Scientist: The target is the 23S rRNA-intervening sequence protein from Bacteroidota: MQRNEQTKDLPIYKKGEEIYELVSKIVDLIPENNTDLQMVKKEILTDSLLLMVKVAGAEAGALYDVKMECATIIRKAAHNLIVQYHNLEMFNFEEVEYYKMVRDLVEEYRLLFIDWVASFDQSNYMIDRWGLFNPPGVNPDDAGPDDDIPFNPDDFNFED

The starting binder is a 126-residue nanobody: QVQLQESGGGLVMTGGSLRLSCAVSGRTDSLKSMAWFRQAPGKEREFVSGMRLLNGNTYSADSVKDRFTISRDKTKNTVYLQMNSLKPEDTAVYYCAASRISLRDGYFKERFMSYWGQGTQVTVSS

Modelled complex:
Amino acid sequence: MQRNEQTKDLPIYKKGEEIYELVSKIVDLIPENNTDLQMVKKEILTDSLLLMVKVAGAEAGALYDVKMECATIIRKAAHNLIVQYHNLEMFNFEEVEYYKMVRDLVEEYRLLFIDWVASFDQSNYMIDRWGLFNPPGVNPDDAGPDDDIPFNPDDFNFED
Amino acid sequence: QVQLQESGGGLVMTGGSLRLSCAVSGRTDSLKSMAWFRQAPGKEREFVSGMRLLNGNTYSADSVKDRFTISRDKTKNTVYLQMNSLKPEDTAVYYCAASRISLRDGYFKERFMSYWGQGTQVTVSS
Repeated sequence: MQRNEQTKDLPIYKKGEEIYELVSKIVDLIPENNTDLQMVKKEILTDSLLLMVKVAGAEAGALYDVKMECATIIRKAAHNLIVQYHNLEMFNFEEVEYYKMVRDLVEEYRLLFIDWVASFDQSNYMIDRWGLFNPPGVNPDDAGPDDDIPFNPDDFNFED
Repeated sequence: QVQLQESGGGLVMTGGSLRLSCAVSGRTDSLKSMAWFRQAPGKEREFVSGMRLLNGNTYSADSVKDRFTISRDKTKNTVYLQMNSLKPEDTAVYYCAASRISLRDGYFKERFMSYWGQGTQVTVSS
């Protein structure tokens, strides 16, 4: 509860809400009988929600690798939103020109995203053994408190 | 809840000036854009002038661009429309509107407005 209230005050979260409202008002113009455009609408709405939901997920998770994973999902969703202009145009959405404003709002979101990622606490982490989401200077094979127990190949040899 | 209350309408001679006011109250922290629209008898409501609240950028319809100016007094939570060189075709009910979206030039459409005032009549006589 308290974390969700603080998250909703973040500038990036508020920009996500603005983008969601804009895309919702645009895609509501899509005719209900156009199956291709209705599928694009669902994708747009899903991706725009990720711009808020994954900020909330990152703030709730708190660990650096969890936050970075949420950030990568957000980046993909934002890219998908930009590209959907082409699908709306390809399927002859008559009001597609309104969607150009989405590009402007996503660019504003991107600037806030840079500041948000820079705010992640790099000291609050667990080692990512896959090597993707470690803070600078941390390697996937570094020693950690939970990793003082060495990997032993004999543990997987069950003769009985 | 946001409420918009227009004032300052009335009867004015051709060539005259008038300033409309829009008092904004309630939960105003979500508002990103403000606009003036107008509706002449028998016509559809049309955009007049608008403002992005974050940076103060303004936009106006071509028919009023050199004659009407939108402005804001942050301390009074009030938006104004200064109308100069008034013409009979400016006769209309003028509406204040607000949006939760930071709108750009060309995007001040009724569909993107979230709140509307009651309107104030402006009549320009010959």

Where do they meet?

Colleague: On the target's helices, along E18 to L29 and E97 to E108, where hydrophobic side chains lie among charged ones. The nanobody binds mostly through its CDR3 loop. Numbering runs sequentially along each chain, without an antibody scheme. Every structure and binding effect here is computed rather than measured.

Scientist: Judge the R100→D mutant in CDR3: does binding drop?

Colleague: Yes, it is predicted to drop. The binder's R100 forms a salt bridge with target E21, whereas aspartate puts a negative charge beside that glutamate, probably repelling it. The binder's R111 also loses its hydrogen bond to the backbone of target K25. The starting design remains the baseline.

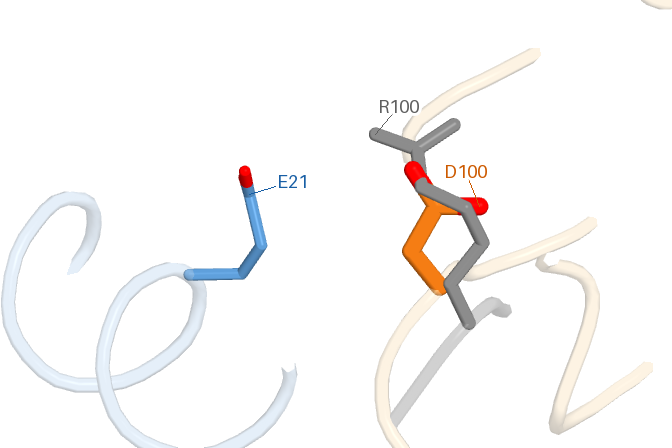
R100→D beside target E21, with the old side chain gray, the new one orange and the target's residues blue. Throughout, dashed lines are the polar contacts of just the one model drawn; the discussion ignores those that don't recur across predictions.

Scientist: Is I101→M an upgrade over the baseline?

Colleague: No, it's a large predicted downgrade. The binder's I101 rests against target E21, L22 and K25, and with methionine no reliable binding arrangement emerges. A compact, branched side chain may fit here better than a long, flexible one.

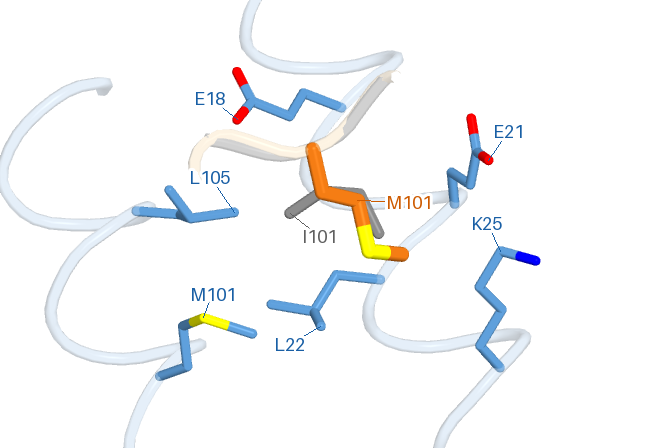
I101→M laid onto the earlier design's pose, among target E21, L22, K25 and M101.

Scientist: What's the binding verdict on Y107→G?

Colleague: Unfavorable: much weaker predicted binding. This CDR3 tyrosine lies against target Y98 and M101 and hydrogen-bonds to the target backbone at E97 and M101. The mutant can't be placed with confidence, plausibly because glycine removes both ring and hydroxyl while loosening the loop.

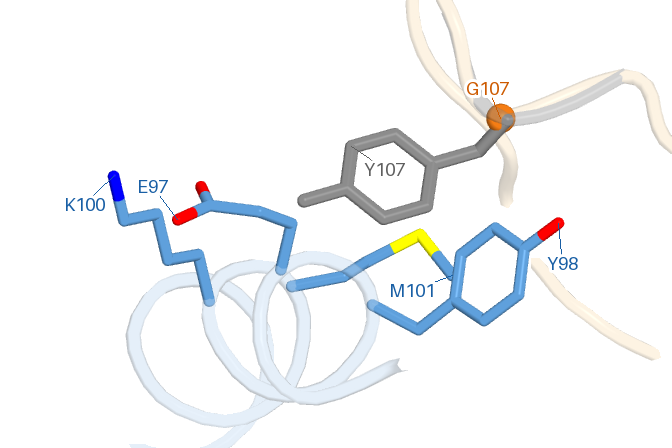
Y107→G laid onto the earlier design's pose, near target E97, Y98 and M101.

Scientist: If R52→H, I101→R, R104→H and Y107→I went in together, would the complex be more or less stable?

Colleague: Far less stable, by prediction. In the baseline, R52 in CDR2 pairs with target E108, and R104 in CDR3 with target D104 and E108. Histidine, shorter and mostly neutral, would struggle to keep those salt bridges, and the packing residues at binder positions 101 and 107 change too. There is no dependable pose, and no single replacement can be blamed.

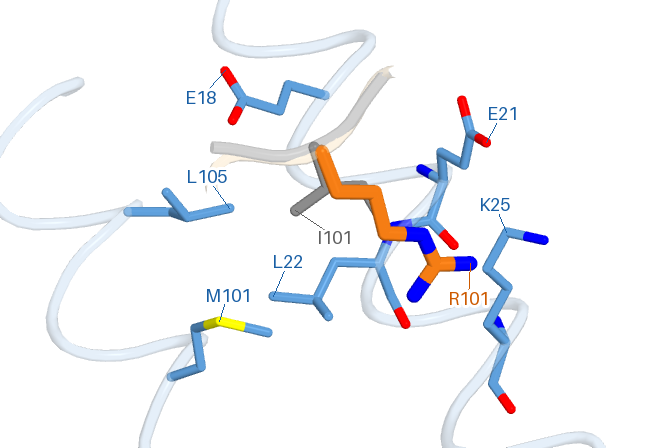
I101→R laid onto the earlier design's pose, among target E21, L22 and K25.

Scientist: Judge R111→L: does binding drop?

Colleague: No, predicted binding climbs. The binder's arginine touches target L29 and hydrogen-bonds to the backbone of K25. Leucine also has a backbone hydrogen bond with target K25, and nestles against K25, L29 and Y98. This largely nonpolar patch seems to prefer a hydrophobic partner, and removing a positive charge near a lysine may help. This mutant becomes the baseline.

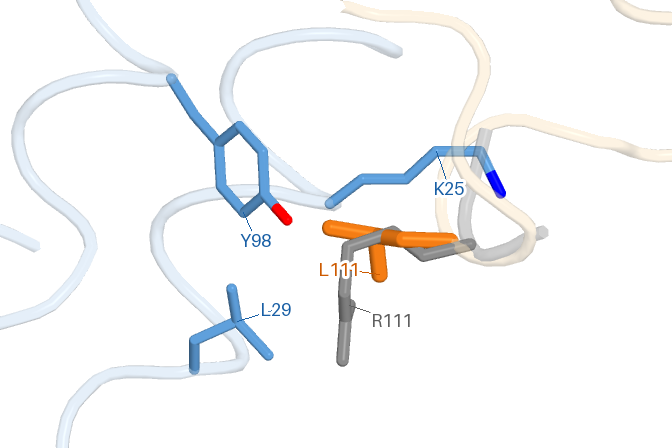
R111→L with target K25, L29 and Y98.

Scientist: Is the combination of R100→T, I101→Y, S102→F and F112→L an upgrade?

Colleague: No, it's a steep computed downgrade. In the baseline, binder R100 pairs with target E21, S102 makes a backbone hydrogen bond to target E18, and I101 and F112 both cover target L22 and K25. The mutant has no trustworthy pose. Lost charge, crowding by two new rings or thinner packing at 112 could each contribute.

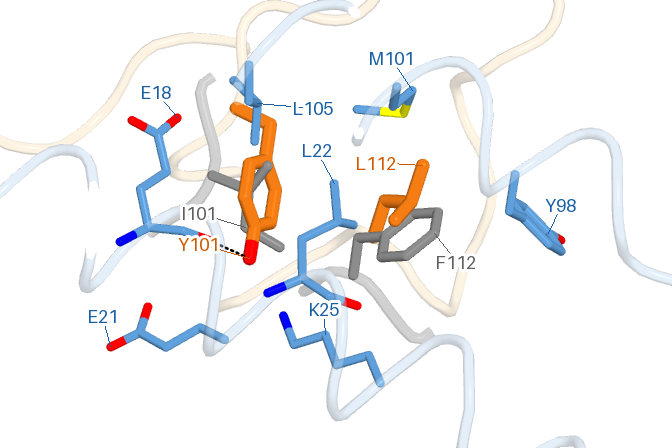
I101→Y and F112→L among target E21, L22, K25, Y98 and M101.

Scientist: What's the verdict on R52→M, I101→V, L103→I and S114→D?

Colleague: Indifferent: no real change in predicted binding. Methionine gives up the salt bridge to target E108, valine keeps target E21 and L22 but misses K25, and isoleucine only grazes target M101. At binder position 114, a hydrogen bond to target E21 gives way to a like-charge encounter with it, plus a salt bridge to target K25. Gains and losses may cancel, and the baseline stays.

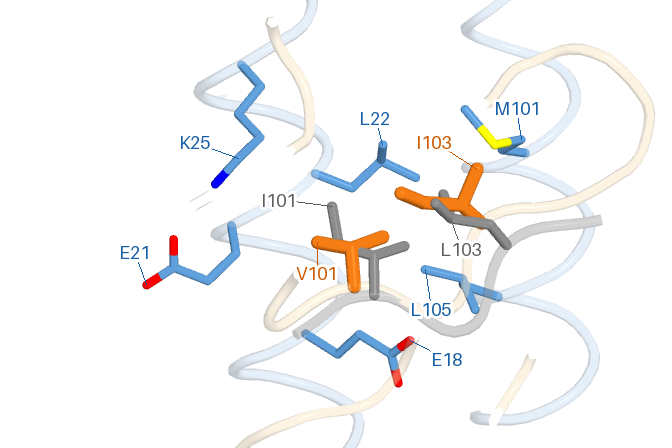
I101→V and L103→I near target E21, L22, K25 and M101.

Scientist: With K32→L, would the complex be more or less stable?

Colleague: More stable, as modelled. This CDR1 lysine scarcely reaches target E18, while leucine settles against it, presumably along the glutamate's carbon stem. The gain comes even though the binder's R104 loses its packing and salt bridge with target D104. L32 joins L111 in the baseline.

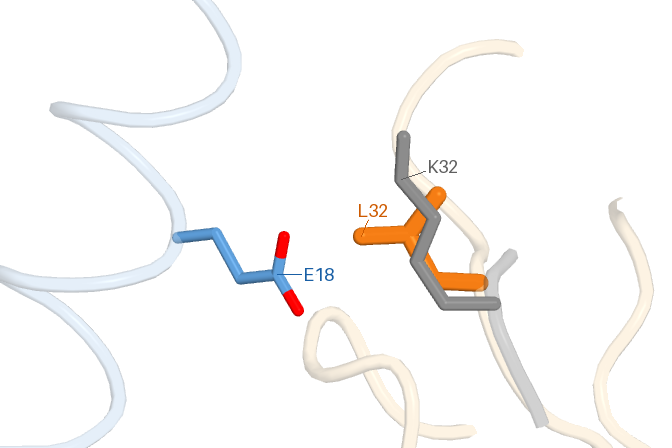
K32→L beside target E18.

Scientist: Judge the mutant with L32→Y, R100→S, I101→L and R104→F: does binding drop?

Colleague: Yes, the prediction falls sharply. Tyrosine only brushes target K14 and E18, and serine offers target E21 a hydrogen bond in place of a salt bridge. Leucine touches more of the target, adding E18 and M101, while phenylalanine trades the salt bridge with target E108 for packing against M101, D104 and E108. Binder Y107, L111 and F112 each lose a contact, so the whole loop may sit less well.

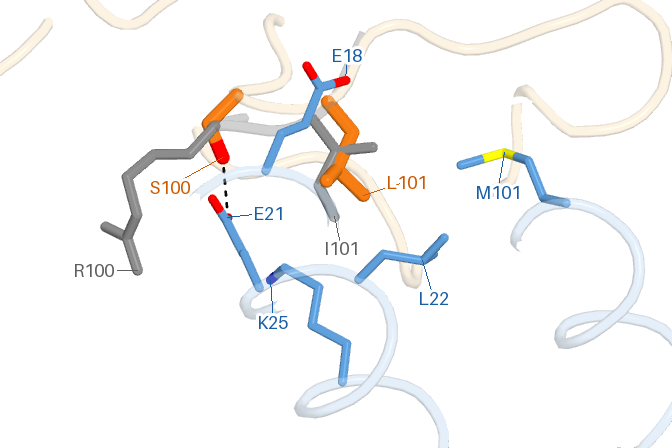
I101→L and R100→S among target E18, E21, L22 and M101.

Scientist: Is F112→W an upgrade?

Colleague: No, it's a predicted downgrade. Either ring contacts target L22, K25, I26, Y98 and M101. With tryptophan, however, binder L103 slips off target M101 and binder Y107 off target Y98, although R104 regains target D104. The larger ring may be nudging its neighbours out of place.

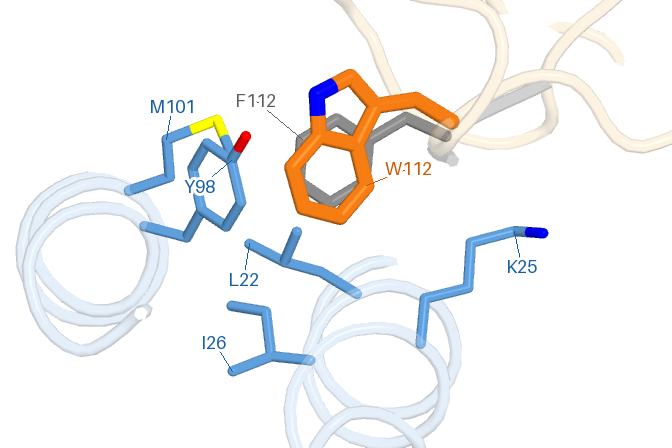
F112→W against target L22, K25, I26, Y98 and M101.

Scientist: What's the verdict on R104→Q, Y107→K, F112→M and M113→L?

Colleague: Unfavorable: binding is expected to be far weaker. Glutamine loses the salt bridge to target E108, lysine keeps target M101 but loses Y98, and methionine lets go of target K25 and I26. Binder position 113 only skims target K25 either way. Removing two aromatic rings is a plausible cause, but this mutant doesn't isolate it.

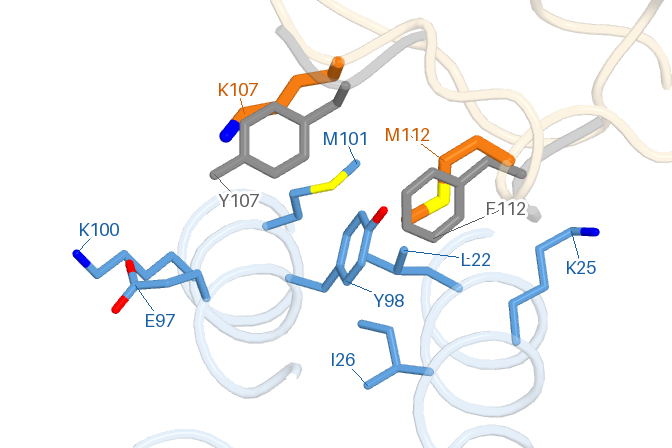
F112→M and Y107→K near target L22, K25, I26, Y98 and M101.

Scientist: If D105→G went into the binder, would the complex be more or less stable?

Colleague: About equally stable, by prediction. Neither residue makes lasting contact with the target. The binder's Y107 picks up a hydrogen bond to the backbone of target E97, with no evident benefit, and the replacement isn't kept.

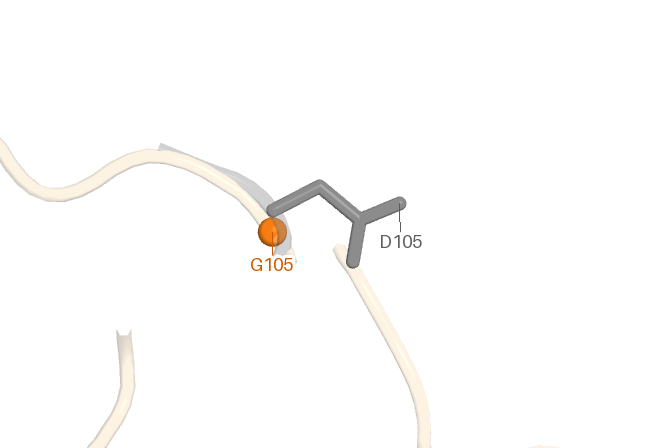
D105→G, with no target residue close enough to be drawn.

Scientist: Judge K109→E: does binding drop?

Colleague: No, it is predicted to hold steady. Both side chains lean on target Y98, which suggests that this contact depends little on the charge at the tip. The baseline keeps its lysine.

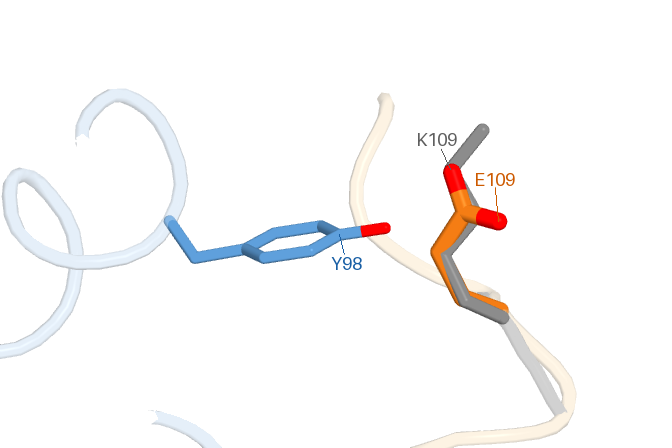
K109→E beside target Y98.

Scientist: Is G106→P an upgrade?

Colleague: No, it's a sideways move in computed binding. Neither residue steadily touches the target, and the loop apparently tolerates proline's stiffer backbone without profiting from it. The baseline is unchanged.

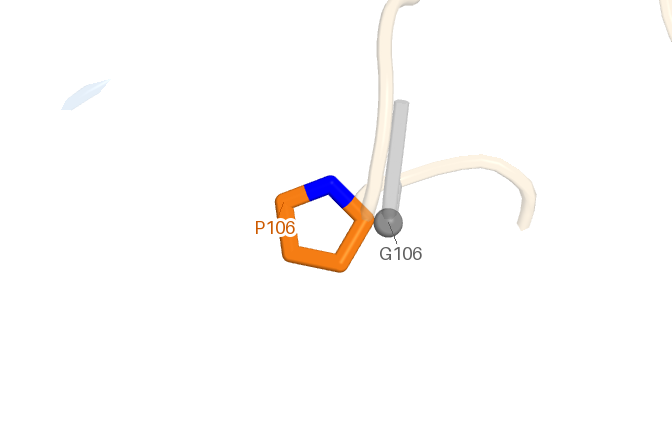
G106→P, with no target residue near enough to be drawn.

Scientist: What's the verdict on R100→K, R104→Y, F108→W and K109→E?

Colleague: Favorable: stronger predicted binding. Lysine still lies against target E21, though without the salt bridge. Tyrosine exchanges the salt bridge to target E108 for packing against target M101 and a hydrogen bond to D104, while binder L103 eases away from that methionine. Binder position 108 has no lasting contact before or after, and 109 stays on target Y98. The tyrosine is a tempting explanation, but only K109→E has a result alone, and that is neutral. All four enter the baseline.

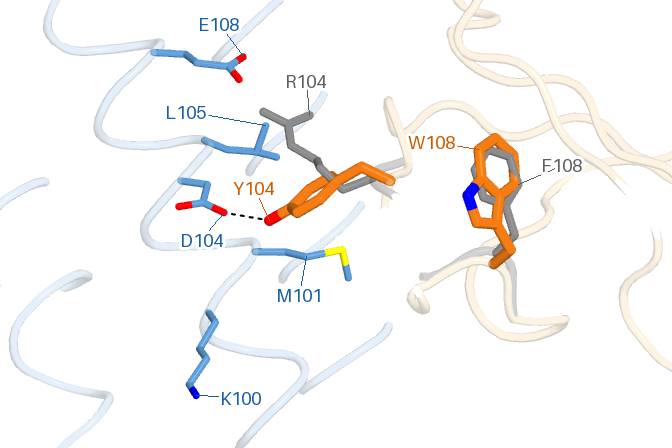
R104→Y and F108→W, with target M101, D104 and E108.

Scientist: With R52→E, K100→G, L103→Y and Y104→K, would the complex be more or less stable?

Colleague: Much less stable, as modelled. Glycine all but abandons target E21. Lysine restores a salt bridge to target E108 but loses the tyrosine's contacts with target M101 and D104. Binder positions 52 and 103, already marginal, now have no steady contact. Lost packing probably outweighs the new charge pair, though the effects can't be separated. The baseline stands.

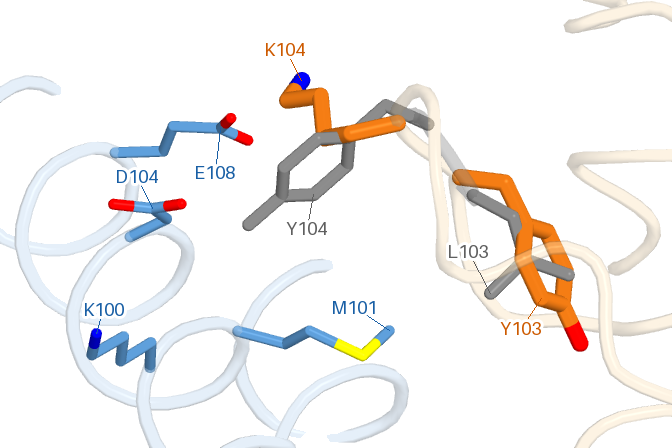
Y104→K and L103→Y near target M101, D104 and E108.

Scientist: Which design is best overall?

Colleague: The one carrying K32→L, R100→K, R104→Y, F108→W, K109→E and R111→L. It is predicted to bind far better than the start, with a confidently modelled interface.

Its sequence is: QVQLQESGGGLVMTGGSLRLSCAVSGRTDSLLSMAWFRQAPGKEREFVSGMRLLNGNTYSADSVKDRFTISRDKTKNTVYLQMNSLKPEDTAVYYCAASKISLYDGYWEELFMSYWGQGTQVTVSS

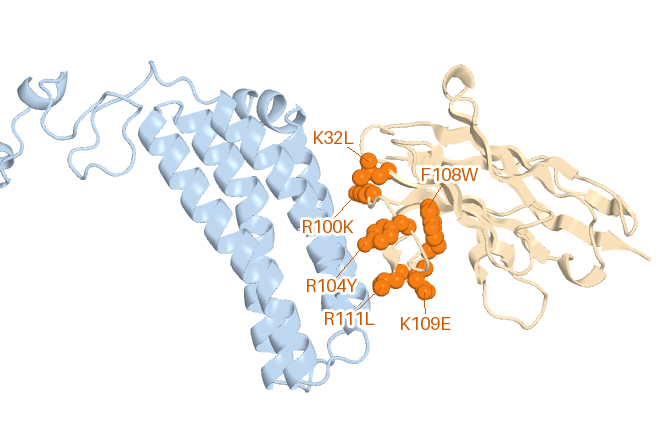
The whole final complex, with the target pale blue, the binder pale orange and the side chains that differ from the start as orange spheres.

Scientist: So what does this target want from a binder?

Colleague: The predictions favor closely fitted hydrophobic packing from CDR3 over target L22, K25, L29, Y98 and M101. On the binder, that means a compact, branched isoleucine at 101, tyrosine at 107, leucine at 111 and phenylalanine at 112. Valine at 101 is tolerated in one combination.

Around that core, they favor CDR1 leucine 32 against target E18 and a long, positive side chain at 100 against target E21, with binder S102 and S114 supplying hydrogen bonds to those glutamates. Tyrosine at 104 appears to suit target M101 and D104, though its support comes only from combined replacements. Binder positions 105, 106 and 109 accept the replacements tried.

They disfavor aspartate at binder position 100, methionine at 101, stripping the side chain from 107 and enlarging the ring at 112. Although the site is rich in charges, predicted binding seems to depend more on how well side chains fit than on adding salt bridges.